The target is the bulb-type lectin domain of the putative G-type lectin S-receptor-like serine/threonine-protein kinase At1g61610 from Arabidopsis thaliana.

Target sequence: SNSFTRNHTIREGDSLISEDESFELGFFTPKNSTLRYVGIWYKNIEPQTVVWVANREKPLLDHKGALKIADDGNLVIVNGQNETIWSTNVEPESNNTVAVLFKTGDLVLCSDSDRRKWYWES

Starting nanobody, numbered sequentially rather than by an antibody scheme: EVQLLESGGGEVQPGGSLRLSCAASGSTDPIIKMSWYRQAPGKQREWVSTILMNGTTYYAESVKGRFTISRDNAKNTLYLQMSSLRAEDTAVYYCARKTISPGPIPDTRRYWGQGTLVTVKP

Here is the predicted structure of the unmutated complex.
């Protein structure tokens, strides 16, 4: 699927795939590292070509992280201790938001009731 | 650091055409994608079109068939050819560029121009 709401959590092994299957969002570890990140990459290009990293400034130290929509409607990454390590930090009009991976390779946080209303993009 | 400068805006009759340009200067970081956005008075900025580094183009439904995005890599310039213009196309048009600093944890940056006004008048 290319989107998720508050009723779903993206964890290790899960991914979003854009509608045209050009881009994938998920967890990865860079070459020669043990640190874990959430990013977007070209799905069908070898070697893996990452085009965006969410938690660039604050890596996950294990494989217990999660990407989810918090109670306030923001998209967040939490670690295994349930500490928020990354957030979109916006003020949605409603907590009824959806995260959508577009075919442009952008992750967009928008209103679930009106997906033309964008609150944040990668 | 990248600097973006839009040009080509102006007044045009309904059904007319304009060609917008966006010249870039500064950083030699590789480009992930280039985009056009627009913002009408009192409205949120909206996405118009994107061209990816592999040449693939995408358009918002409201402009599909009427607008064409293109680029000239030698001149480091992005274009938007607009035809069959309508009153609802009146807006300040912004170019945007996403660049990537390579590495195991790539650093992607989004840059915005200052905008160019397009007015469609009867």
């Amino acid at each position: 699927s290319n989107s998720f709401t508050r009723n779903h959590t993206i964890r290790e092994g899960d991914s979003l795939i854009s509608e045209d299957e050009s881009f994938e969002l998920g967890f990865f570890t860079p070459k020669n590292s043990t640190l874990r990140y959430v990013g977007i990459w070209y799905k069908n290009i070898e070697p893996q070509t990452v085009v965006w990293v969410a938690n660039r400034e604050k890596p996950l130290l294990d494989h217990k992280g999660a990407l989810k929509i918090a109670d306030d409607g923001n998209l967040v990454i939490v670690n295994g201790q349930n500490e928020t390590i990354w957030s979109t930090n916006v003020e949605p009009e409603s907590n009824n938001t959806v995260a959508v991976l577009f075919k442009t390779g952008d992750l967009v946080l928008c209103s679930d009731s009106d997906r033309r209303k964008w609150y944040w993009e990668s | 650091e990248v600097q973006l400068l839009e040009s080509g805006g102006g007044e045009v009759q309904p059904g007319g055409s304009l060609r917008l340009s966006c010249a870039a200067s500064g950083s030699t970081d590789p480009i992930i994608k280039m985009s056009w956005y627009r913002q009408a008075p009192g409205k949120q900025r909206e996405w118009v079109s994107t061209i990816l580094m592999n040449g693939t183009t995408y358009y918002a439904e409201s402009v599909k068939g009427r607008f064409t995005i293109s680029r000239d890599n030698a001149k480091n310039t992005l274009y938007l050819q607009m035809s069959s213009l309508r009153a609802e196309d009146t807006a300040v048009y912004y170019c945007a560029r996403k660049t990537i600093s390579p590495g195991p944890i790539p650093d992607t940056r989004r840059y915005w121009g200052q905008g160019t006004l397009v007015t469609v008048k009867p």

All structures and binding effects here are computed, not measured.

## Candidate 1

The binder's K98 and R110 form salt bridges with target D106, R110 also pairs with target E121, and binder P106 contacts target V50, V53 and R56. Is K98→R with P106→M and R110→K a gain, a loss or neutral?

Neutral, by prediction, so the starting design remains the parent. Both bridges to D106 vanish and M106 keeps only V50. New contacts, including a bridge from binder R45 to target E121, may compensate.

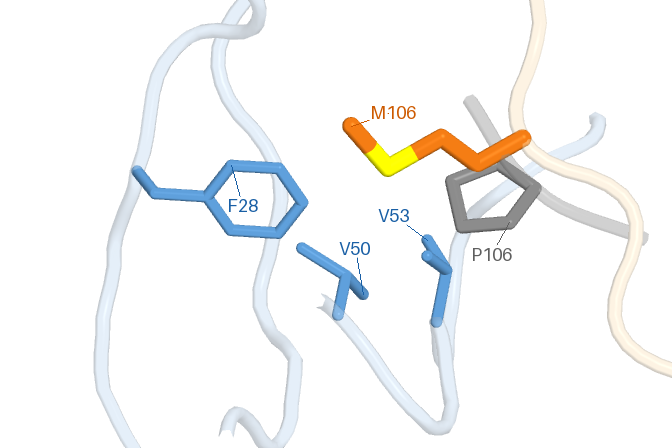
Binder P106→M near target F28, V50 and V53, with the old side chain gray, the new one orange and the target blue. Each close-up shows one of several predicted models, with close polar atoms joined by dashes; the text goes by what most predictions agree on, which may be fewer bonds.

## Candidate 2

In CDR2, binder M53 touches target Y42, and binder Y58 meets target D20, K103 and T104. In CDR3, I105 lies against target P30, Y37, V53 and R56. What consequence do M53→V, Y58→V and I105→D have?

Predicted binding is essentially unchanged, and the parent stays. V53 only grazes Y42, and V58 loses D20. D105 trades broad packing for a salt bridge with R56, which may offset the losses.

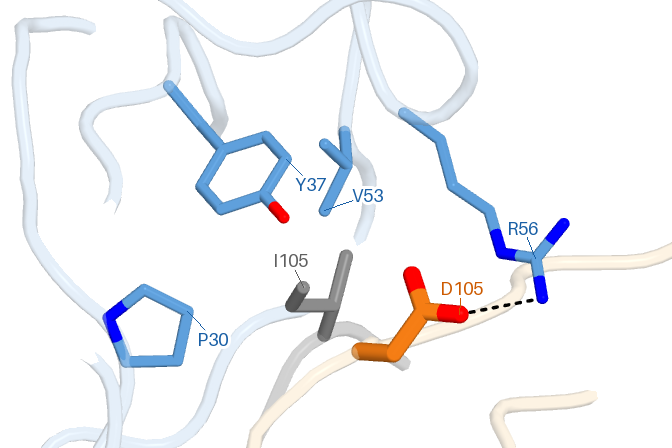
Binder I105→D among target P30, Y37, V53 and R56.

## Candidate 3

Binder L52 rests on target F23 and T104, while binder R110 engages target D106, E121 and S122. Do L52→V and R110→Y compromise binding?

Yes, severely in the model. V52 no longer reaches F23, and Y110 makes just a hydrogen bond to E121. Removing a positive charge beside acidic residues is a plausible cost, though either swap could be responsible.

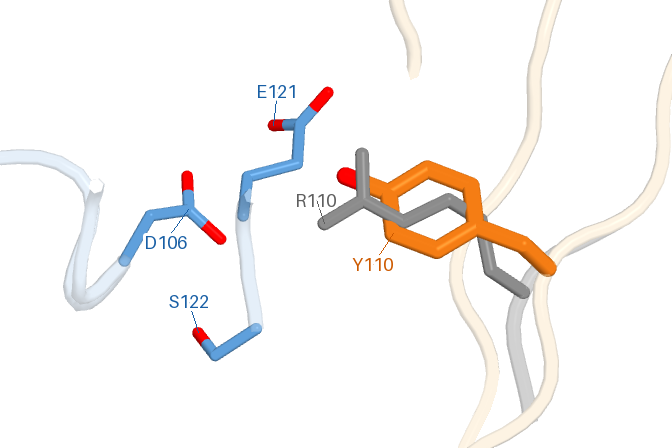
Binder R110→Y beside target D106, E121 and S122.

## Candidate 4

Binder D107 forms a salt bridge with target R56. How does D107→R alter the interaction?

Its computed strength hardly moves, so the swap is dropped. R107 lies against the like-charged R56 but pairs with target E57, perhaps balancing the repulsion.

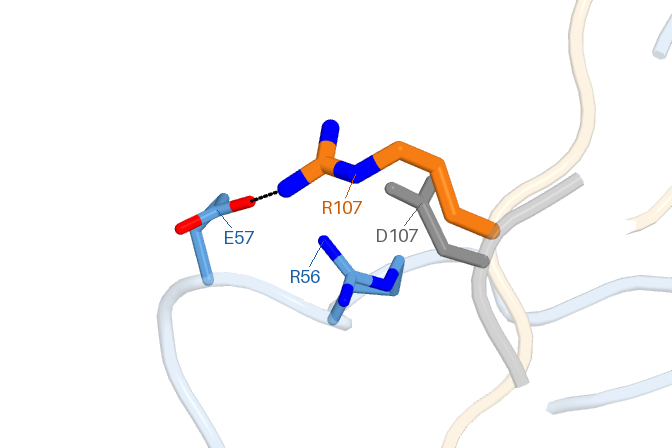
Binder D107→R beside target R56 and E57.

## Candidate 5

Binder Y58 leans on target K103 and T104 and hydrogen-bonds to target D20. Is the Y58→F variant predicted to be the better binder?

Yes, and it becomes the parent. F58 keeps the packing without the hydrogen bond. That bond may not repay the cost of stripping water from the hydroxyl.

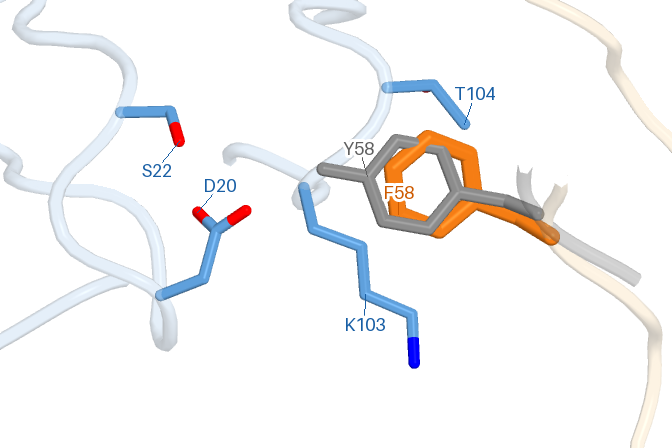
Binder Y58→F near target D20, S22, K103 and T104.

## Candidate 6

Binder F58 covers target K103 and T104, binder I100 touches target V51, and binder P104 skims target F28 and P30. Were the binder to carry F58→Y, I100→L and P104→L, how would it fare?

Likely far worse than the parent. Y58 regains D20 and L104 meets P30, but L100 leaves V51, and binder K98 loses its bridge to target D106. Undoing the previous gain probably contributes, as may a shifted CDR3.

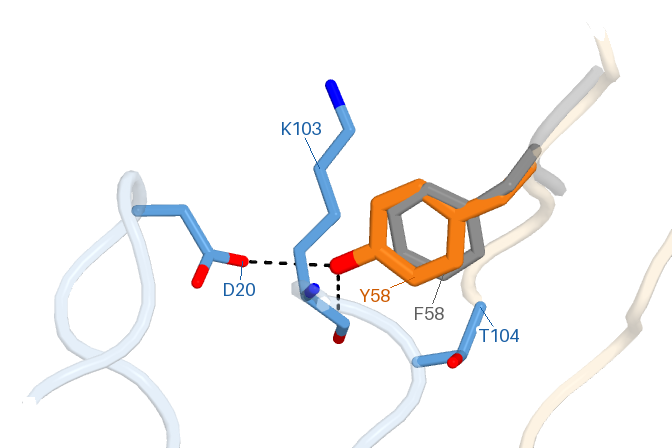
Binder F58→Y near target D20, K103 and T104.

## Candidate 7

Binder K33 bonds to target T104 and D106, binder I105 spans target P30, Y37, V53 and R56, and binder T108 touches target W52. Do K33→N, I105→D and T108→F add up to a gain, a loss or neither?

A large predicted loss. The model cannot place the binder reliably, so no new contacts explain it. I105→D was tolerated in candidate 2, which suggests that the other swaps or the combination matter.

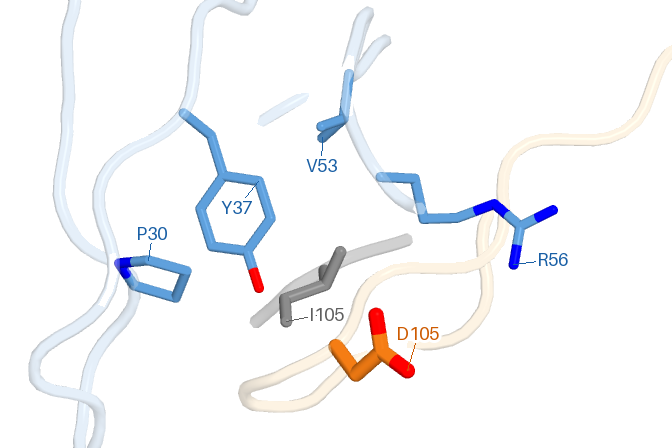
Binder I105→D with target P30, Y37, V53 and R56.

## Candidate 8

Binder F58 sits on target K103 and T104, while binder P106 and T108 together contact target V50, W52, V53 and R56. What do F58→E, P106→L and T108→G do to binding?

It is predicted to become much weaker, with no dependable bound arrangement. Losing proline and adding glycine could loosen CDR3, and glutamate lacks the ring at 58, but these effects cannot be separated.

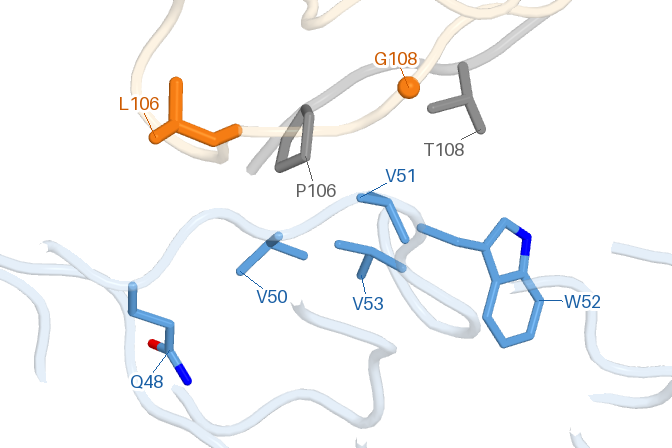
Binder P106→L and T108→G near target V50, V51, W52 and V53.

## Candidate 9

Again binder F58 meets target K103 and T104, and binder T108 meets target W52. Do F58→E and T108→K compromise binding?

Yes, the computed loss is large, and the binder's placement is again uncertain. F58→E is shared with candidate 8, making it a suspect, but both candidates also replace T108.

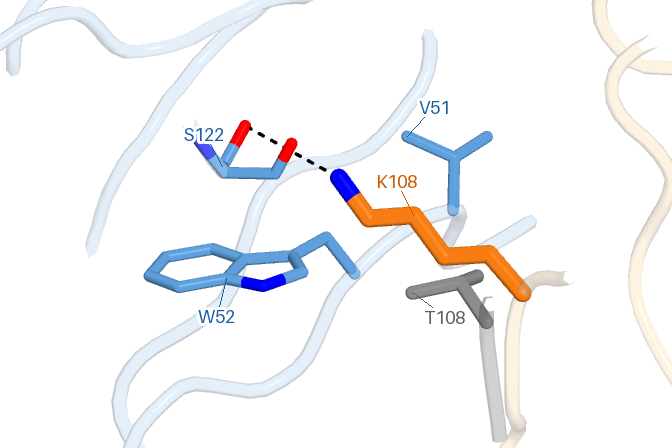
Binder T108→K near target V51, W52 and S122.

## Candidate 10

Binder I32 grazes target V51, binder D107 lies against target R56 without a salt bridge in this parent, and binder R109 has no lasting contact. How do I32→L, D107→L and R109→K alter the interaction?

It is predicted to be enhanced, and all three swaps carry forward. L32 settles onto V51, L107 rests along R56, and K109 stays free. Better nonpolar packing is a likely reason, though no swap is isolated.

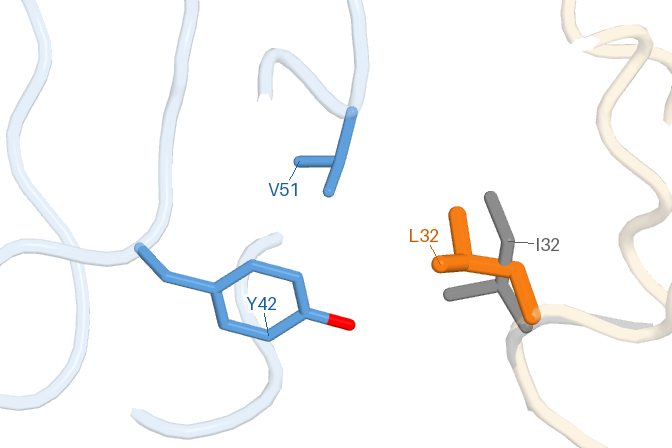
Binder I32→L beside target Y42 and V51.

## Candidate 11

Binder F58 touches target K103 and T104, binder K98 bonds to target D106 and S122, and binder L107 touches target R56. Is the variant with F58→K, K98→Y and L107→W predicted to bind better?

No, it is predicted to be far worse. K58 pairs with target D20 and W107 keeps R56, but Y98 scarcely reaches D106, and binder Y37 leaves target E121. Losses at that acidic patch may outweigh the gains.

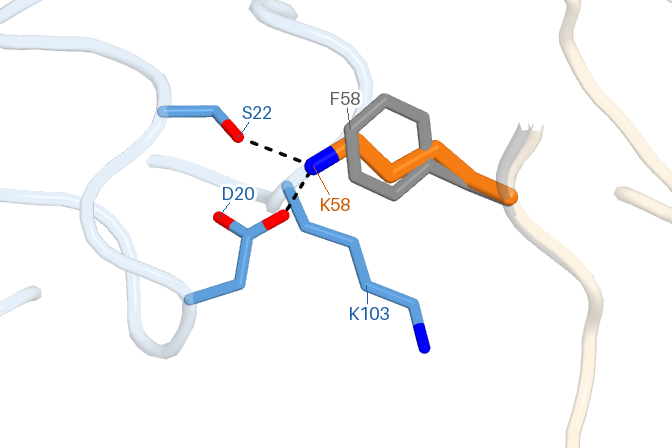
Binder F58→K near target D20, S22 and K103, with the old binder laid onto the new pose.

## Candidate 12

In this parent, binder R110 lies on target E121 and hydrogen-bonds to the backbone of target S122. Were the binder to carry R110→Y alone, how would it fare?

Far worse, the model expects. Y110 bonds to target D106 instead, while binder K33 and Y37 lose hydrogen bonds to target T104 and E121. This swap is thus costly by itself, probably because a flexible cation suits the acidic patch better than a rigid ring.

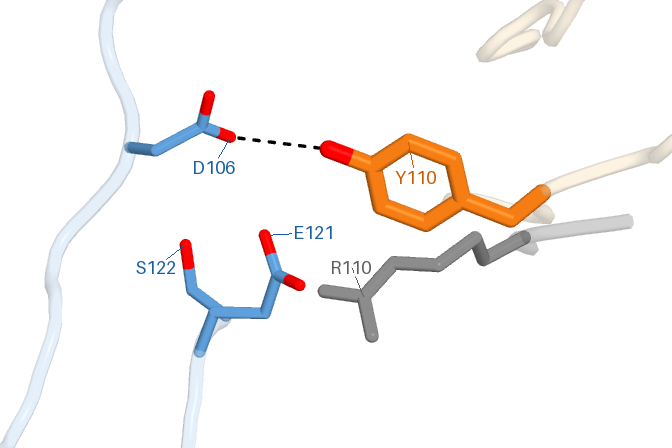
Binder R110→Y with target D106, E121 and S122.

## Candidate 13

Binder L32 rests on target V51. Is L32→W a gain, a loss or neutral?

Neutral in the prediction, so leucine stays. W32 additionally reaches target F23, Y42 and G105, but binder K33 and Y37 lose packing against target D106 and E121. The changes may cancel.

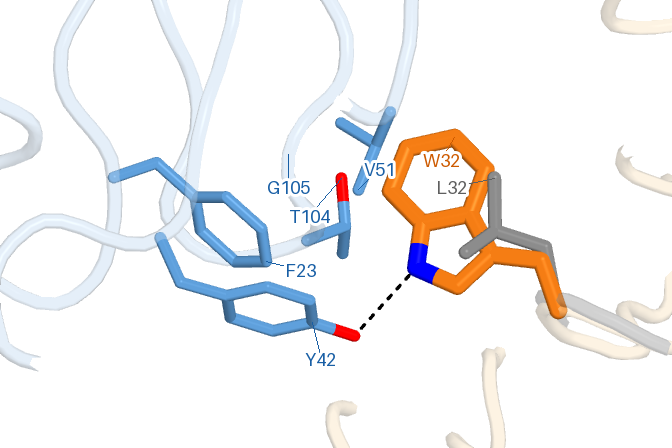
Binder L32→W among target F23, Y42, V51 and G105.

## Candidate 14

Binder K33 bonds to target T104 and D106, binder L107 touches target R56, and binder T108 brushes target V51 and W52. What follows from K33→Y, L107→D and T108→M?

No clear change in predicted binding, and the parent stays. Y33 hydrogen-bonds to D106, D107 bridges to R56, and M108 fits against V51, W52 and target S122. Binder Y37 loses target E121, possibly offsetting these contacts.

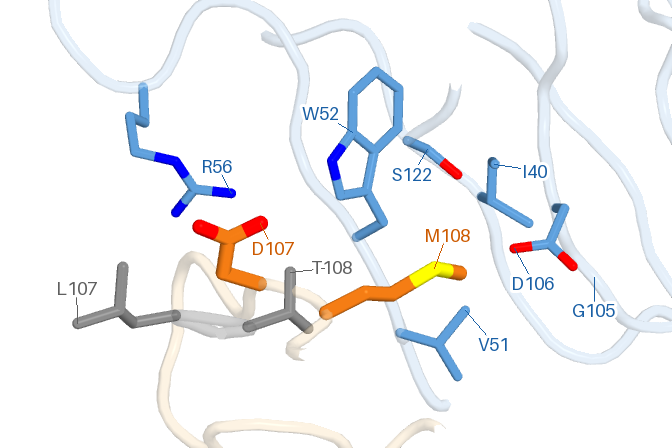
Binder T108→M and L107→D near target V51, W52, R56 and S122.

## Candidate 15

Binder K33 still holds target T104 and D106, while binder M53 has no stable contact in this parent. Do K33→G and M53→P compromise binding?

No, they are a predicted improvement and are kept. Neither new residue steadily touches the target, but binder R110 gains a bridge to D106, and binder T108 bonds to the backbone of target V51. Altered loop shape may help. Candidate 13 gains those same bonds without improving, so contacts alone do not explain the result.

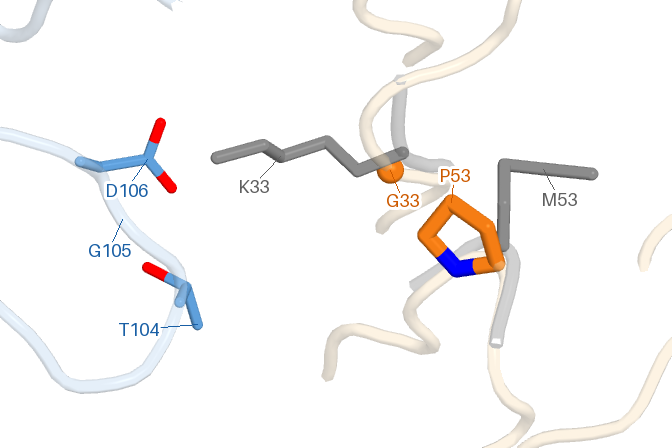
Binder K33→G and M53→P near target T104, G105 and D106.

## Candidate 16

Binder M34, in CDR1, makes no persistent target contact. How does M34→D alter the interaction?

The modelled interaction is about the same, so methionine stays. D34 also makes no steady contact, which probably explains the indifference.

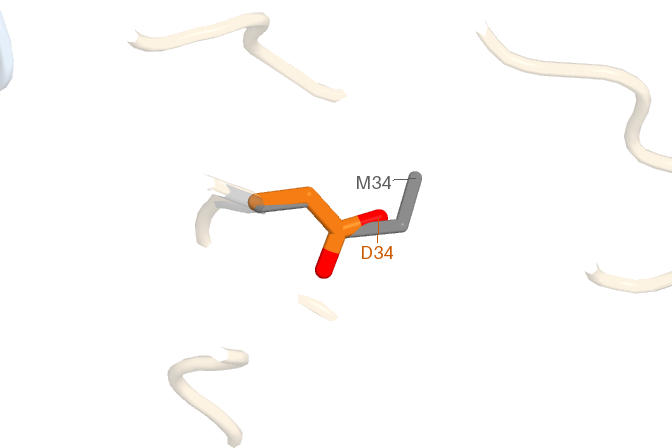
Binder M34→D, with no target residue close enough to draw.

## What the predictions favor

The best design carries I32→L, K33→G, M53→P, Y58→F, D107→L and R109→K. It is predicted to bind far better than the start, with a confidently modelled interface.

Final sequence: EVQLLESGGGEVQPGGSLRLSCAASGSTDPILGMSWYRQAPGKQREWVSTILPNGTTFYAESVKGRFTISRDNAKNTLYLQMSSLRAEDTAVYYCARKTISPGPIPLTKRYWGQGTLVTVKP

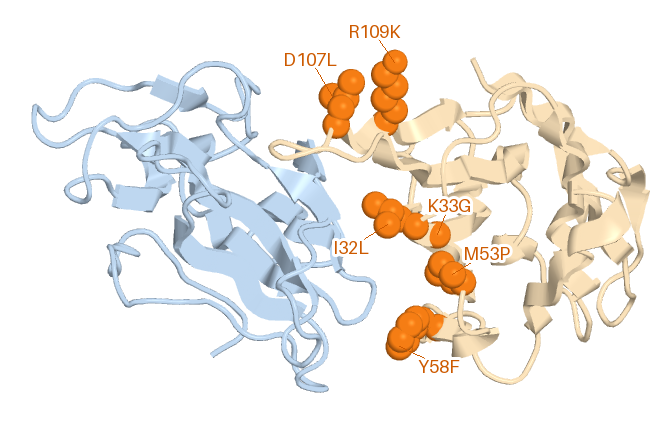
The final complex, with the target pale blue, the binder pale orange and side chains that differ from the start as orange spheres.

The predictions favor nonpolar binder residues over the target's surface from V50 to R56: L32 and I100 on target V51, I105 and P106 around target V53, and L107 along target R56. Binder T108 adds a hydrogen bond to the backbone there. Phenylalanine is preferred to tyrosine at binder position 58, against target K103 and T104, and framework residues Q44 and W47 meet target W118.

At the target's acidic D106 and E121, the predictions favor the binder's positive K98 and R110, supported by its Y37, while lysine at 33 is dispensable. The clearest thing to avoid is tyrosine at binder position 110. Charged residues at 58, tyrosine at 98, and phenylalanine, glycine or lysine at 108 also deserve caution, though they appear only in combinations.